Substitutions in a minibinder against RlmB

The target is the 23S rRNA (guanosine(2251)-2'-O)-methyltransferase RlmB from Alphaproteobacteria.

Target sequence: MNKPVRNRPRGKQARQSQSRPDGPVWLWGSHAVLAALANPARAHKRLVATENAARRLGLPDAEGLTIREIDRLLPPGAVHQGVALLTAPLEPLALDDLIAAAPARVCILDQVSDPHNLGAIFRSAAAFAFGGIILQTRHSPPVTGTLAKSAAGAVDLVSEVRVVNIARALTALDTAGYHTVGLAGDAELDIGAAVAGRPRVAIALGAEGAGLRPSVAGACHQIARIAMPGPVESLNVSNAAAIAFHETARGAISPQ

Starting binder sequence: MKSEREERRERVLDRIQGYLQRIRYLARRLEKAGDDPGSERRREYREQLAIQIRKLARVIARAR

Predicted complex (target, then binder):
Amino acid sequence: MNKPVRNRPRGKQARQSQSRPDGPVWLWGSHAVLAALANPARAHKRLVATENAARRLGLPDAEGLTIREIDRLLPPGAVHQGVALLTAPLEPLALDDLIAAAPARVCILDQVSDPHNLGAIFRSAAAFAFGGIILQTRHSPPVTGTLAKSAAGAVDLVSEVRVVNIARALTALDTAGYHTVGLAGDAELDIGAAVAGRPRVAIALGAEGAGLRPSVAGACHQIARIAMPGPVESLNVSNAAAIAFHETARGAISPQ
Amino acid sequence: MKSEREERRERVLDRIQGYLQRIRYLARRLEKAGDDPGSERRREYREQLAIQIRKLARVIARAR
Repeated sequence: MNKPVRNRPRGKQARQSQSRPDGPVWLWGSHAVLAALANPARAHKRLVATENAARRLGLPDAEGLTIREIDRLLPPGAVHQGVALLTAPLEPLALDDLIAAAPARVCILDQVSDPHNLGAIFRSAAAFAFGGIILQTRHSPPVTGTLAKSAAGAVDLVSEVRVVNIARALTALDTAGYHTVGLAGDAELDIGAAVAGRPRVAIALGAEGAGLRPSVAGACHQIARIAMPGPVESLNVSNAAAIAFHETARGAISPQ
Repeated sequence: MKSEREERRERVLDRIQGYLQRIRYLARRLEKAGDDPGSERRREYREQLAIQIRKLARVIARAR
């Protein structure tokens, strides 16, 4: 039985200056469009909908188009549900601006480079109302292109923040009142105990295998694990993120 | 209700506990790095461990 081989680009160089889209981009589908419309950081250019979708979604100001007319605006195969929005691409938020907004929950990714895992982590962060995901400027893929399209709703709910140094970002979060927790499978403290009762929490996740870099671990208040009763010793990083995010958001989910 | 002095002492104790937890964690990782003396990761653990110990010492000195 053959398992898929992990495909890491050999010798790939990080290029700093990858251009953002120069002009507006289309978003489509009910969730992505409504999330973008609710996001004050977006500059919207054109909102189109069928009559049925405009009524269903409460968008009386939408330009009325037929299904075929909307199809012509979008890439082939787009499943738009009768609604699309032409809007400016998002710029990453500065760390200081994220801190000033003071979200209750943020995530920091230390050398998590697989775009599949990143997309899943963004989606989980949106589900648990995280205010931001903090990534390195280098050694992390851009949140653009196909990833941005497939996670369009999540990128409007969870801010992308880029920093040069993850350990310094954790220190800045600590100074701002965040309880910072790094995940490591061989930690002694349970993640639930680490985050319980903390009003502002930052979760740090490391690369699969190697885990958090020593300087990043040193910048966290605590190192915690997801306690597991079974014989499997590790989880995929996106699954670990979802569990840690759920534990961090527990007070908001189940008022008891 | 806790006094301002009592709250400050609790914050200092929380910081001390944090340094001790990270020191234990880093020491275990250094031990697992084993006998690879040329390892960059082993050097990084040693350096970070030294940093945490120095910071702990400063917190303890200022607690008085």

All structures and binding changes here are computed predictions, not laboratory measurements.

The first mutant is Q21R. Predicted binding to the target is diminished by it. In the starting design, which serves as the reference, Q21 on the binder's first helix lies against target I223 and hydrogen-bonds to its backbone. The arginine does neither and only grazes target H221 and Q222. A compact amide probably fits this stretch of target strand better than a long, charged side chain. The reference stays.

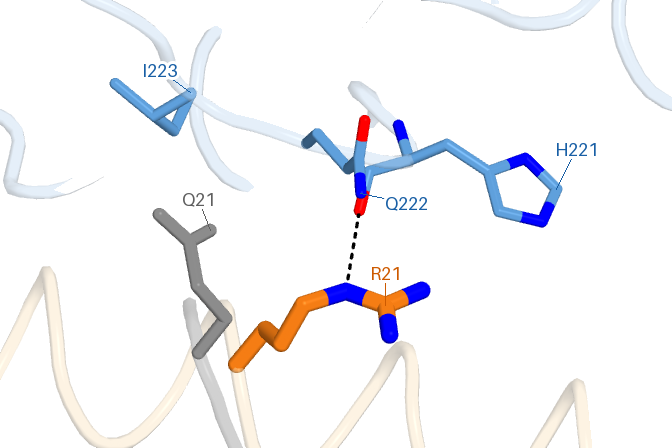
Q21R beside target H221, Q222 and I223, with the old side chain in gray, the new one in orange and target residues in blue. These views use one predicted model apiece and draw its polar contacts as dashes; only those that persist from model to model count as bonds in the text.

Checked in silico, K32R looks like a wash for binding. Binder K32, further along the first helix, forms a salt bridge with D186 in a target loop, and arginine forms the same bridge. Elsewhere, binder Q52 stops resting against target G218, at no evident cost. Either positive side chain seems to serve here, and the reference keeps K32.

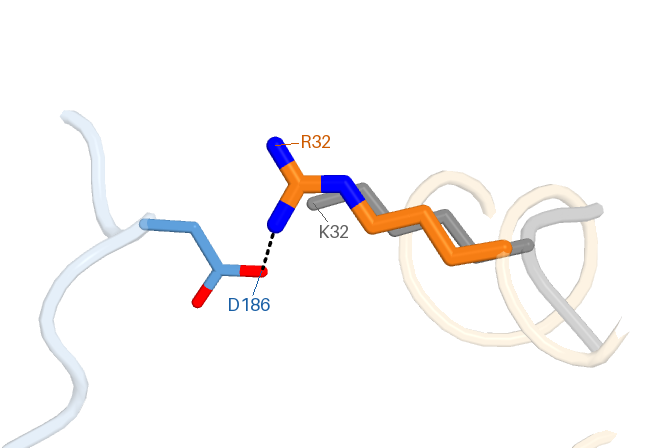
K32R with target D186.

For R22P/Q48F, predicted binding is much lower. In the reference, binder R22 hydrogen-bonds to the backbone of target G218, C220 and H221, while Q48 on the binder's second helix lies over target P214, S215 and G218. The mutant cannot be placed reliably on the target, so there are no new contacts to read. Proline cannot supply arginine's hydrogen bonds and tends to distort a helix, and phenylalanine may be too bulky for position 48. Either could be responsible, and both are dropped.

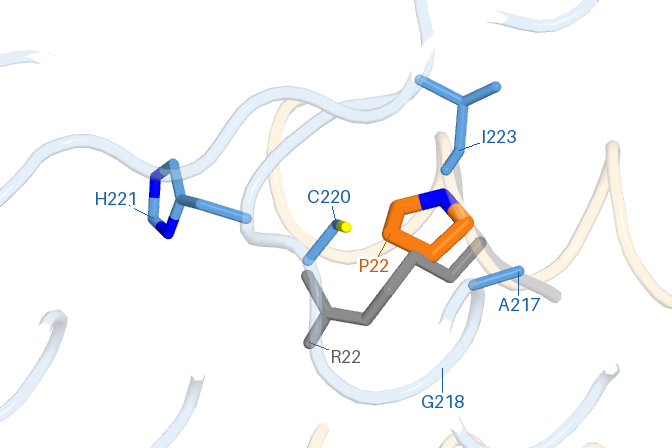
The R22P substitution near target A217, G218, C220, H221 and I223.

Next, Y25K/E44N is examined. Modelled binding is greatly diminished, again without a trustworthy bound structure. Binder Y25 normally covers a nonpolar patch formed by target A184, A217 and I223, and E44 on the second helix leans on target P214. Exchanging an aromatic ring for a charged, flexible lysine on that patch is a plausible cause, but the pair does not separate it from E44N. Neither substitution is kept.

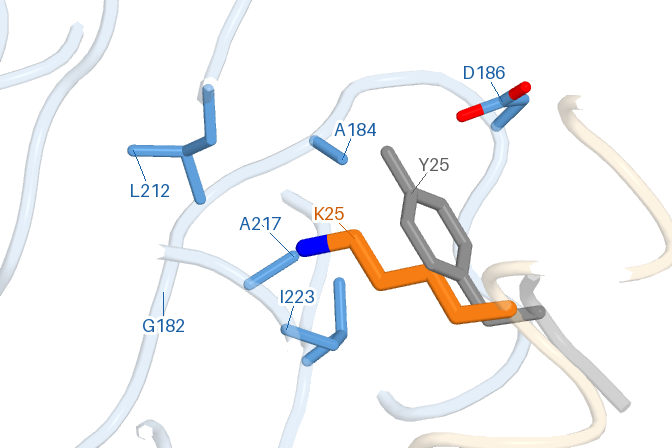
Y25K laid onto the earlier design's pose, among target A184, D186, A217 and I223.

In silico, Y45L appears to leave binding about where it was. Y45, on the binder's second helix, sits against target P214, and leucine does too, which suggests that this contact does not require an aromatic ring. The salt bridge from binder R29 to target D186 and the packing of binder Q52 against target G218 disappear without a clear penalty. The reference retains Y45.

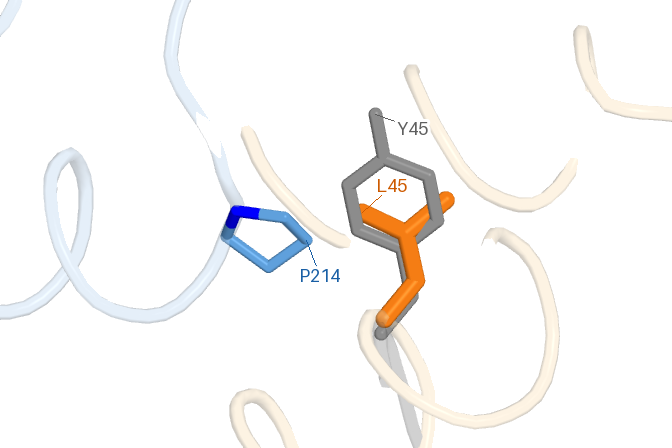
Y45L with target P214.

For Q21N, predicted binding is higher. Asparagine keeps the binder's hydrogen bond to the backbone of target I223, while its packing shifts from I223 to the neighbouring Q222. A salt bridge also appears between binder D14 and target R198. The same amide on a shorter side chain may let the first helix settle more favorably against the strand, in contrast to the longer arginine, which gives up the hydrogen bond. This mutant becomes the reference.

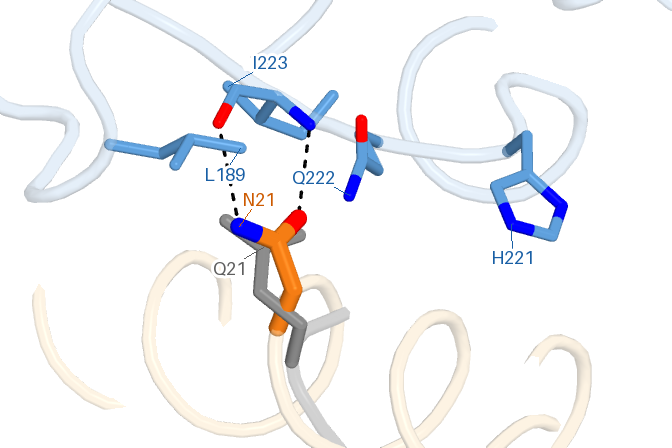
Q21N near target L189, H221, Q222 and I223.

Here L26F is examined, and computed binding is enhanced by it. L26, on the binder's first helix, only just reaches target P214. Phenylalanine spreads across P214, A217 and G218, a helical surface whose small or absent side chains leave room for a flat ring. Binder D14 gains a backbone hydrogen bond to target H221, while binder Y25 and Q48 give up their contacts with target A217 and G218, respectively. Better coverage of this nonpolar surface is the likely benefit. The reference now carries Q21N/L26F.

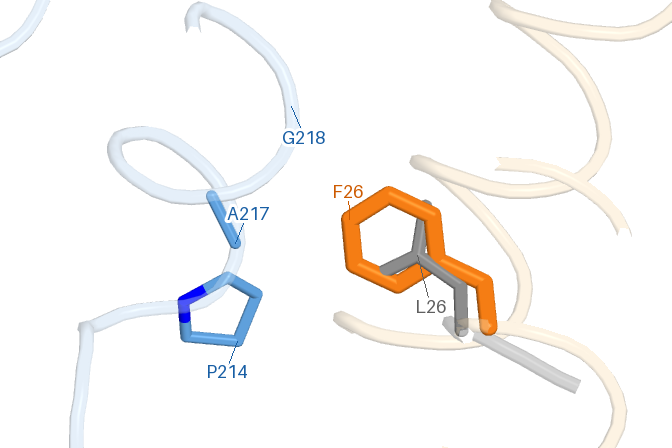
L26F with target P214, A217 and G218.

Checked in silico, F26R looks like a severe downgrade in binding. The ring that covers target P214, A217 and G218 is gone, and no dependable binding arrangement emerges. Arginine is also large, but it brings a charge to a patch with no acidic side chain to pair with. Taken with leucine and phenylalanine, this suggests that binder position 26 needs bulk that is also hydrophobic. F26 stays.

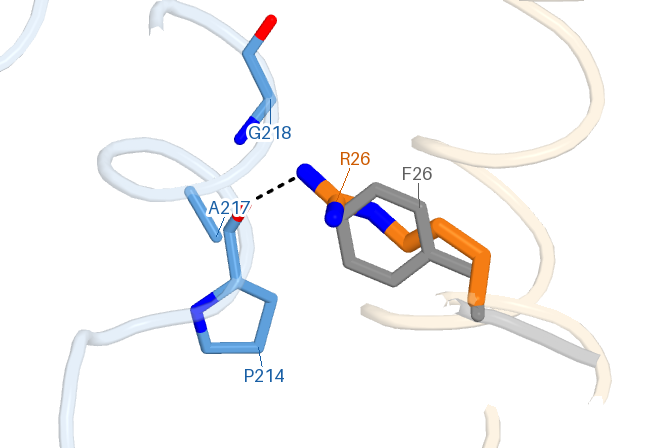
F26R near target P214, A217 and G218.

For G18A/E44R, predicted binding is lower. G18, on the binder's first helix, makes only glancing contact with target H221. Alanine presses against that histidine, and the backbone hydrogen bond from binder D14 to H221 is lost. At binder position 44, arginine rests on target P214 as glutamate does. The contact changes hint at crowding by the added methyl group, but the charge reversal at 44 may also contribute. The reference is unchanged.

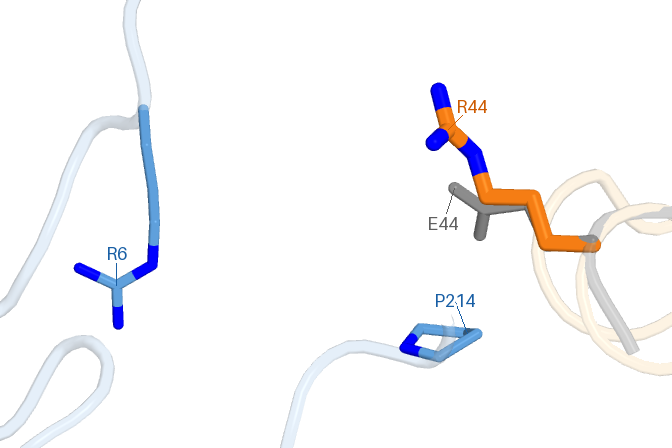
The E44R substitution with target R6 and P214.

The next mutant is N21P. Its modelled binding to the target is diminished. Proline holds no lasting contact with the target, so the binder forfeits asparagine's packing against Q222 and its hydrogen bond to the I223 backbone. Binder D14 also loses its bond to target H221, and a new contact between binder Q48 and target S215 does not compensate. As with arginine, removing the amide at 21 appears costly, and proline may strain the helix as well. N21 is retained.

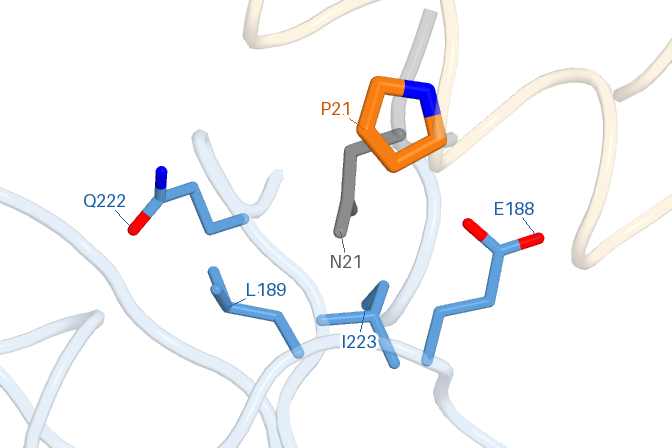
N21P near target E188, L189, Q222 and I223.

Assessed in silico, G18L looks like a major step down in binding. Leucine makes fuller contact with target H221 than glycine does, but the surrounding interactions come apart. Binder D14 loses both its salt bridge to target R198 and its backbone hydrogen bond to H221, and binder N21 no longer lies against target Q222. The branched side chain probably props this part of the helix away from the target, costing more than its own contact is worth. The reference keeps G18.

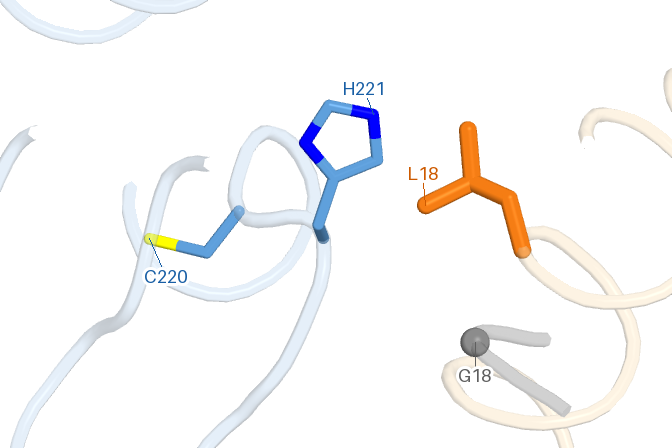
G18L with target C220 and H221.

For Y25F, predicted binding is steady. Phenylalanine at binder position 25 covers target A184 and I223 just as tyrosine does. The two differ only by a hydroxyl group, so the ring seems to be what matters on this nonpolar patch. With no clear gain, the reference keeps Y25.

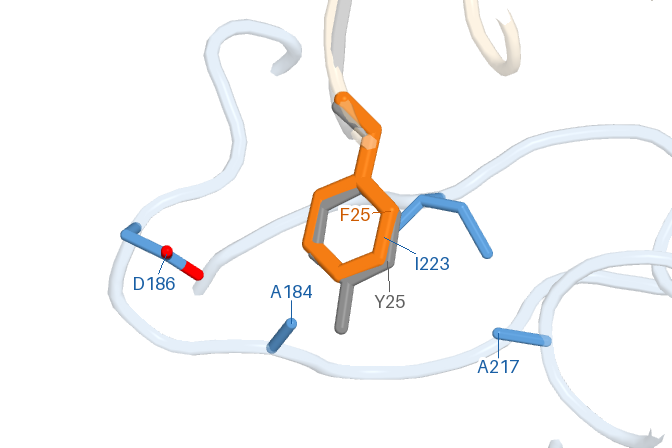
Y25F among target A184, D186, A217 and I223.

Here R22K/R24G is examined. Predicted binding is enhanced by the pair. In the current reference, binder R22 hydrogen-bonds to the backbone of target C220 and H221 and lies against H221. Lysine bonds instead to the backbone of G218 and C220 and nestles against G218, C220 and H221. Its compact amino group may suit the backbone carbonyls where the target helix gives way to a loop. Glycine at binder position 24 gives up arginine's salt bridge to target E188 and makes no stable contact, and binder R28 loses its hydrogen bond to the backbone of target D186. The contacts make K22 the more obvious source of the gain, but neither substitution is tested alone. Both join Q21N and L26F in the reference.

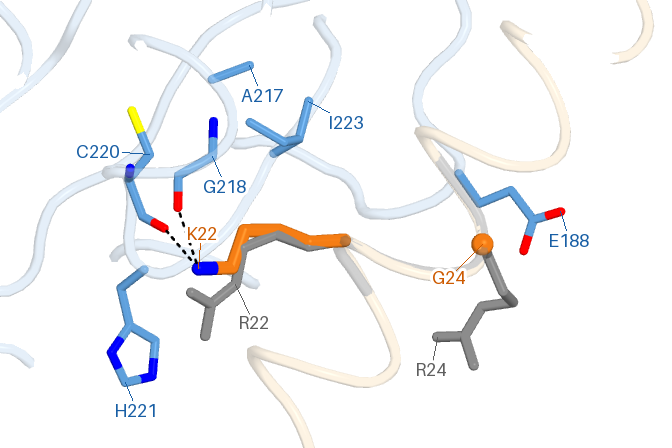
R22K/R24G near target E188, G218, C220 and H221.

Checked in silico, G18R looks like a downgrade in binding. Unlike glycine, the binder's arginine lies against target H221 and hydrogen-bonds to it, but it also brings a positive charge close to target R198. Binder D14 loses its backbone hydrogen bond to H221, and a salt bridge that the reference makes between binder R15 and target D174 is lost too. Charge repulsion may play a part, yet the D14 bond also vanishes in the alanine and leucine mutants, so lack of room is the likelier common cause. G18 remains.

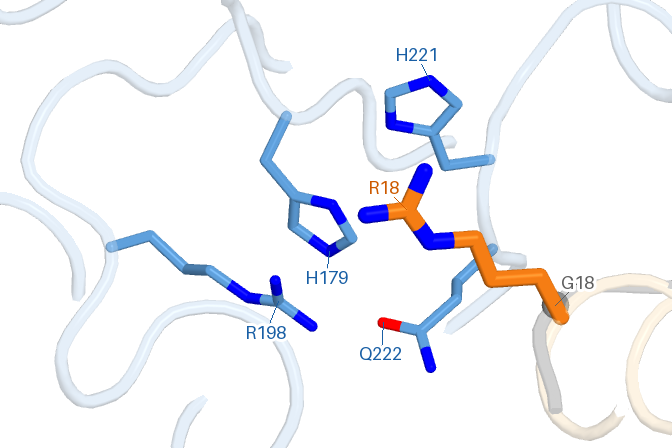
G18R among target H179, R198, H221 and Q222.

For E44A, computed binding is essentially unchanged. Alanine on the binder's second helix still touches target P214, so that contact seems to need neither glutamate's length nor its charge. This tolerance points toward Y25K and G18A in the earlier pairs, although it does not show that asparagine or arginine at 44 is harmless. The reference keeps E44.

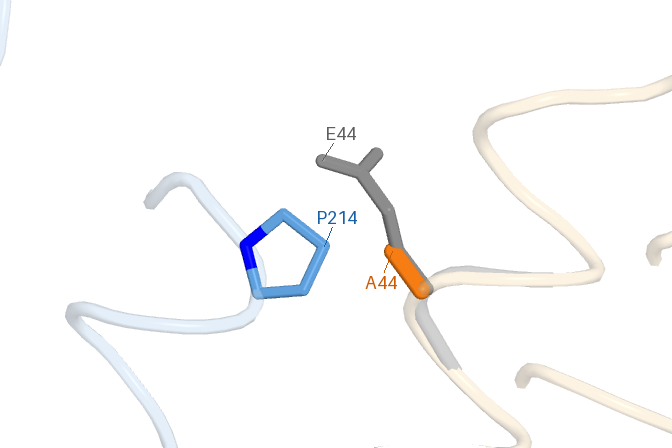
E44A with target P214.

Next, K22R/Q48H is examined. Modelled binding is diminished by it. Restoring arginine at binder position 22 moves the hydrogen bonds from the backbone of target G218 and C220 to that of C220 and H221. Histidine at binder position 48 keeps glutamine's contact with target P214 and extends it to S215. Binder Y25 regains target A217 and binder R28 regains the D186 backbone, but binder Q52 loses its hydrogen bond to the target G218 backbone. Leaving G218 without these bonds may explain the decline. That fits a preference for lysine at 22, though the histidine could equally be at fault. Neither substitution is kept.

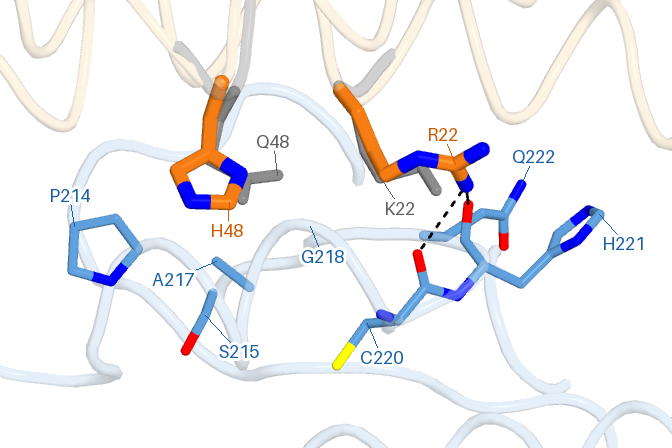
K22R/Q48H near target P214, S215, G218, C220 and H221.

Evaluated in silico, Y25K/Y45L looks like a steep loss of binding. In the reference, binder Y25 covers target A184 and I223 and binder Y45 meets target P214, whereas the mutant yields no credible placement on the target. Y45L alone is tolerated in the starting design, and both mutants containing Y25K fare very poorly. Lysine on the nonpolar patch is therefore the likely cause, though it is never tested by itself. The reference stands.

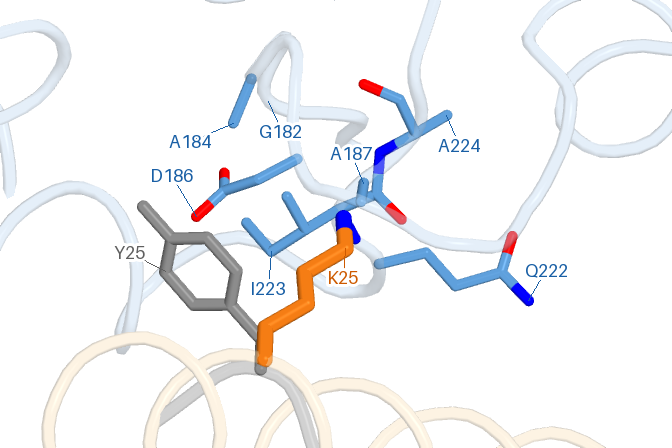
Y25K laid onto the earlier design's pose, among target A184, D186, Q222 and I223.

The best design overall is Q21N/R22K/R24G/L26F. It is predicted to bind far better than the starting design, and its interface is modelled with confidence.

Final binder sequence: MKSEREERRERVLDRIQGYLNKIGYFARRLEKAGDDPGSERRREYREQLAIQIRKLARVIARAR

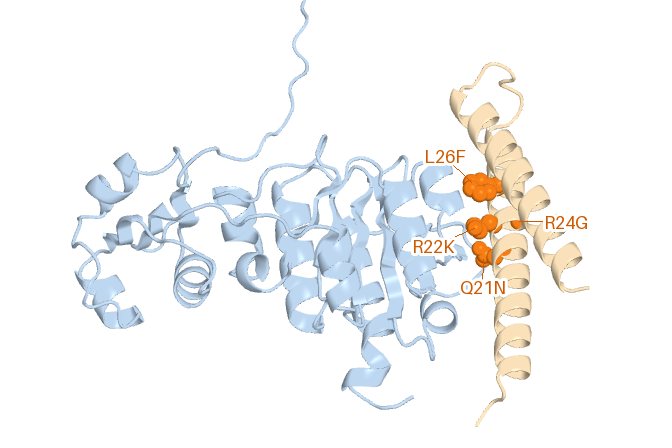
The whole final complex, with the target in pale blue, the binder in pale orange and the side chains that differ from the start as orange spheres.

Against this target, the predictions favor a binder whose first helix lays hydrophobic rings on two neighbouring patches. These are phenylalanine at 26, over target P214, A217 and G218, and tyrosine or phenylalanine at 25, over target A184 and I223. Beside them, the predictions favor hydrogen bonds to exposed target backbone, from a short amide at binder position 21 to I223 and probably from lysine at 22 to G218 and C220. Binder position 18 does best as glycine, which appears to leave room for target H221.

Complementary charges border this core in the final model, with binder D14 paired with target R198, R15 with D174, R28 with E188, and R29 and K32 with D186. Of these, only position 32 is varied, and lysine and arginine do about equally well there. The second helix surrounds target P214 with binder R41, E44, Y45 and Q48 and reaches the G218 backbone through Q52, and it tolerates alanine at 44 or leucine at 45. The predictions disfavor a positive charge at binder position 26 and probably at 25, added bulk at 18, arginine or proline at 21, and probably proline at 22.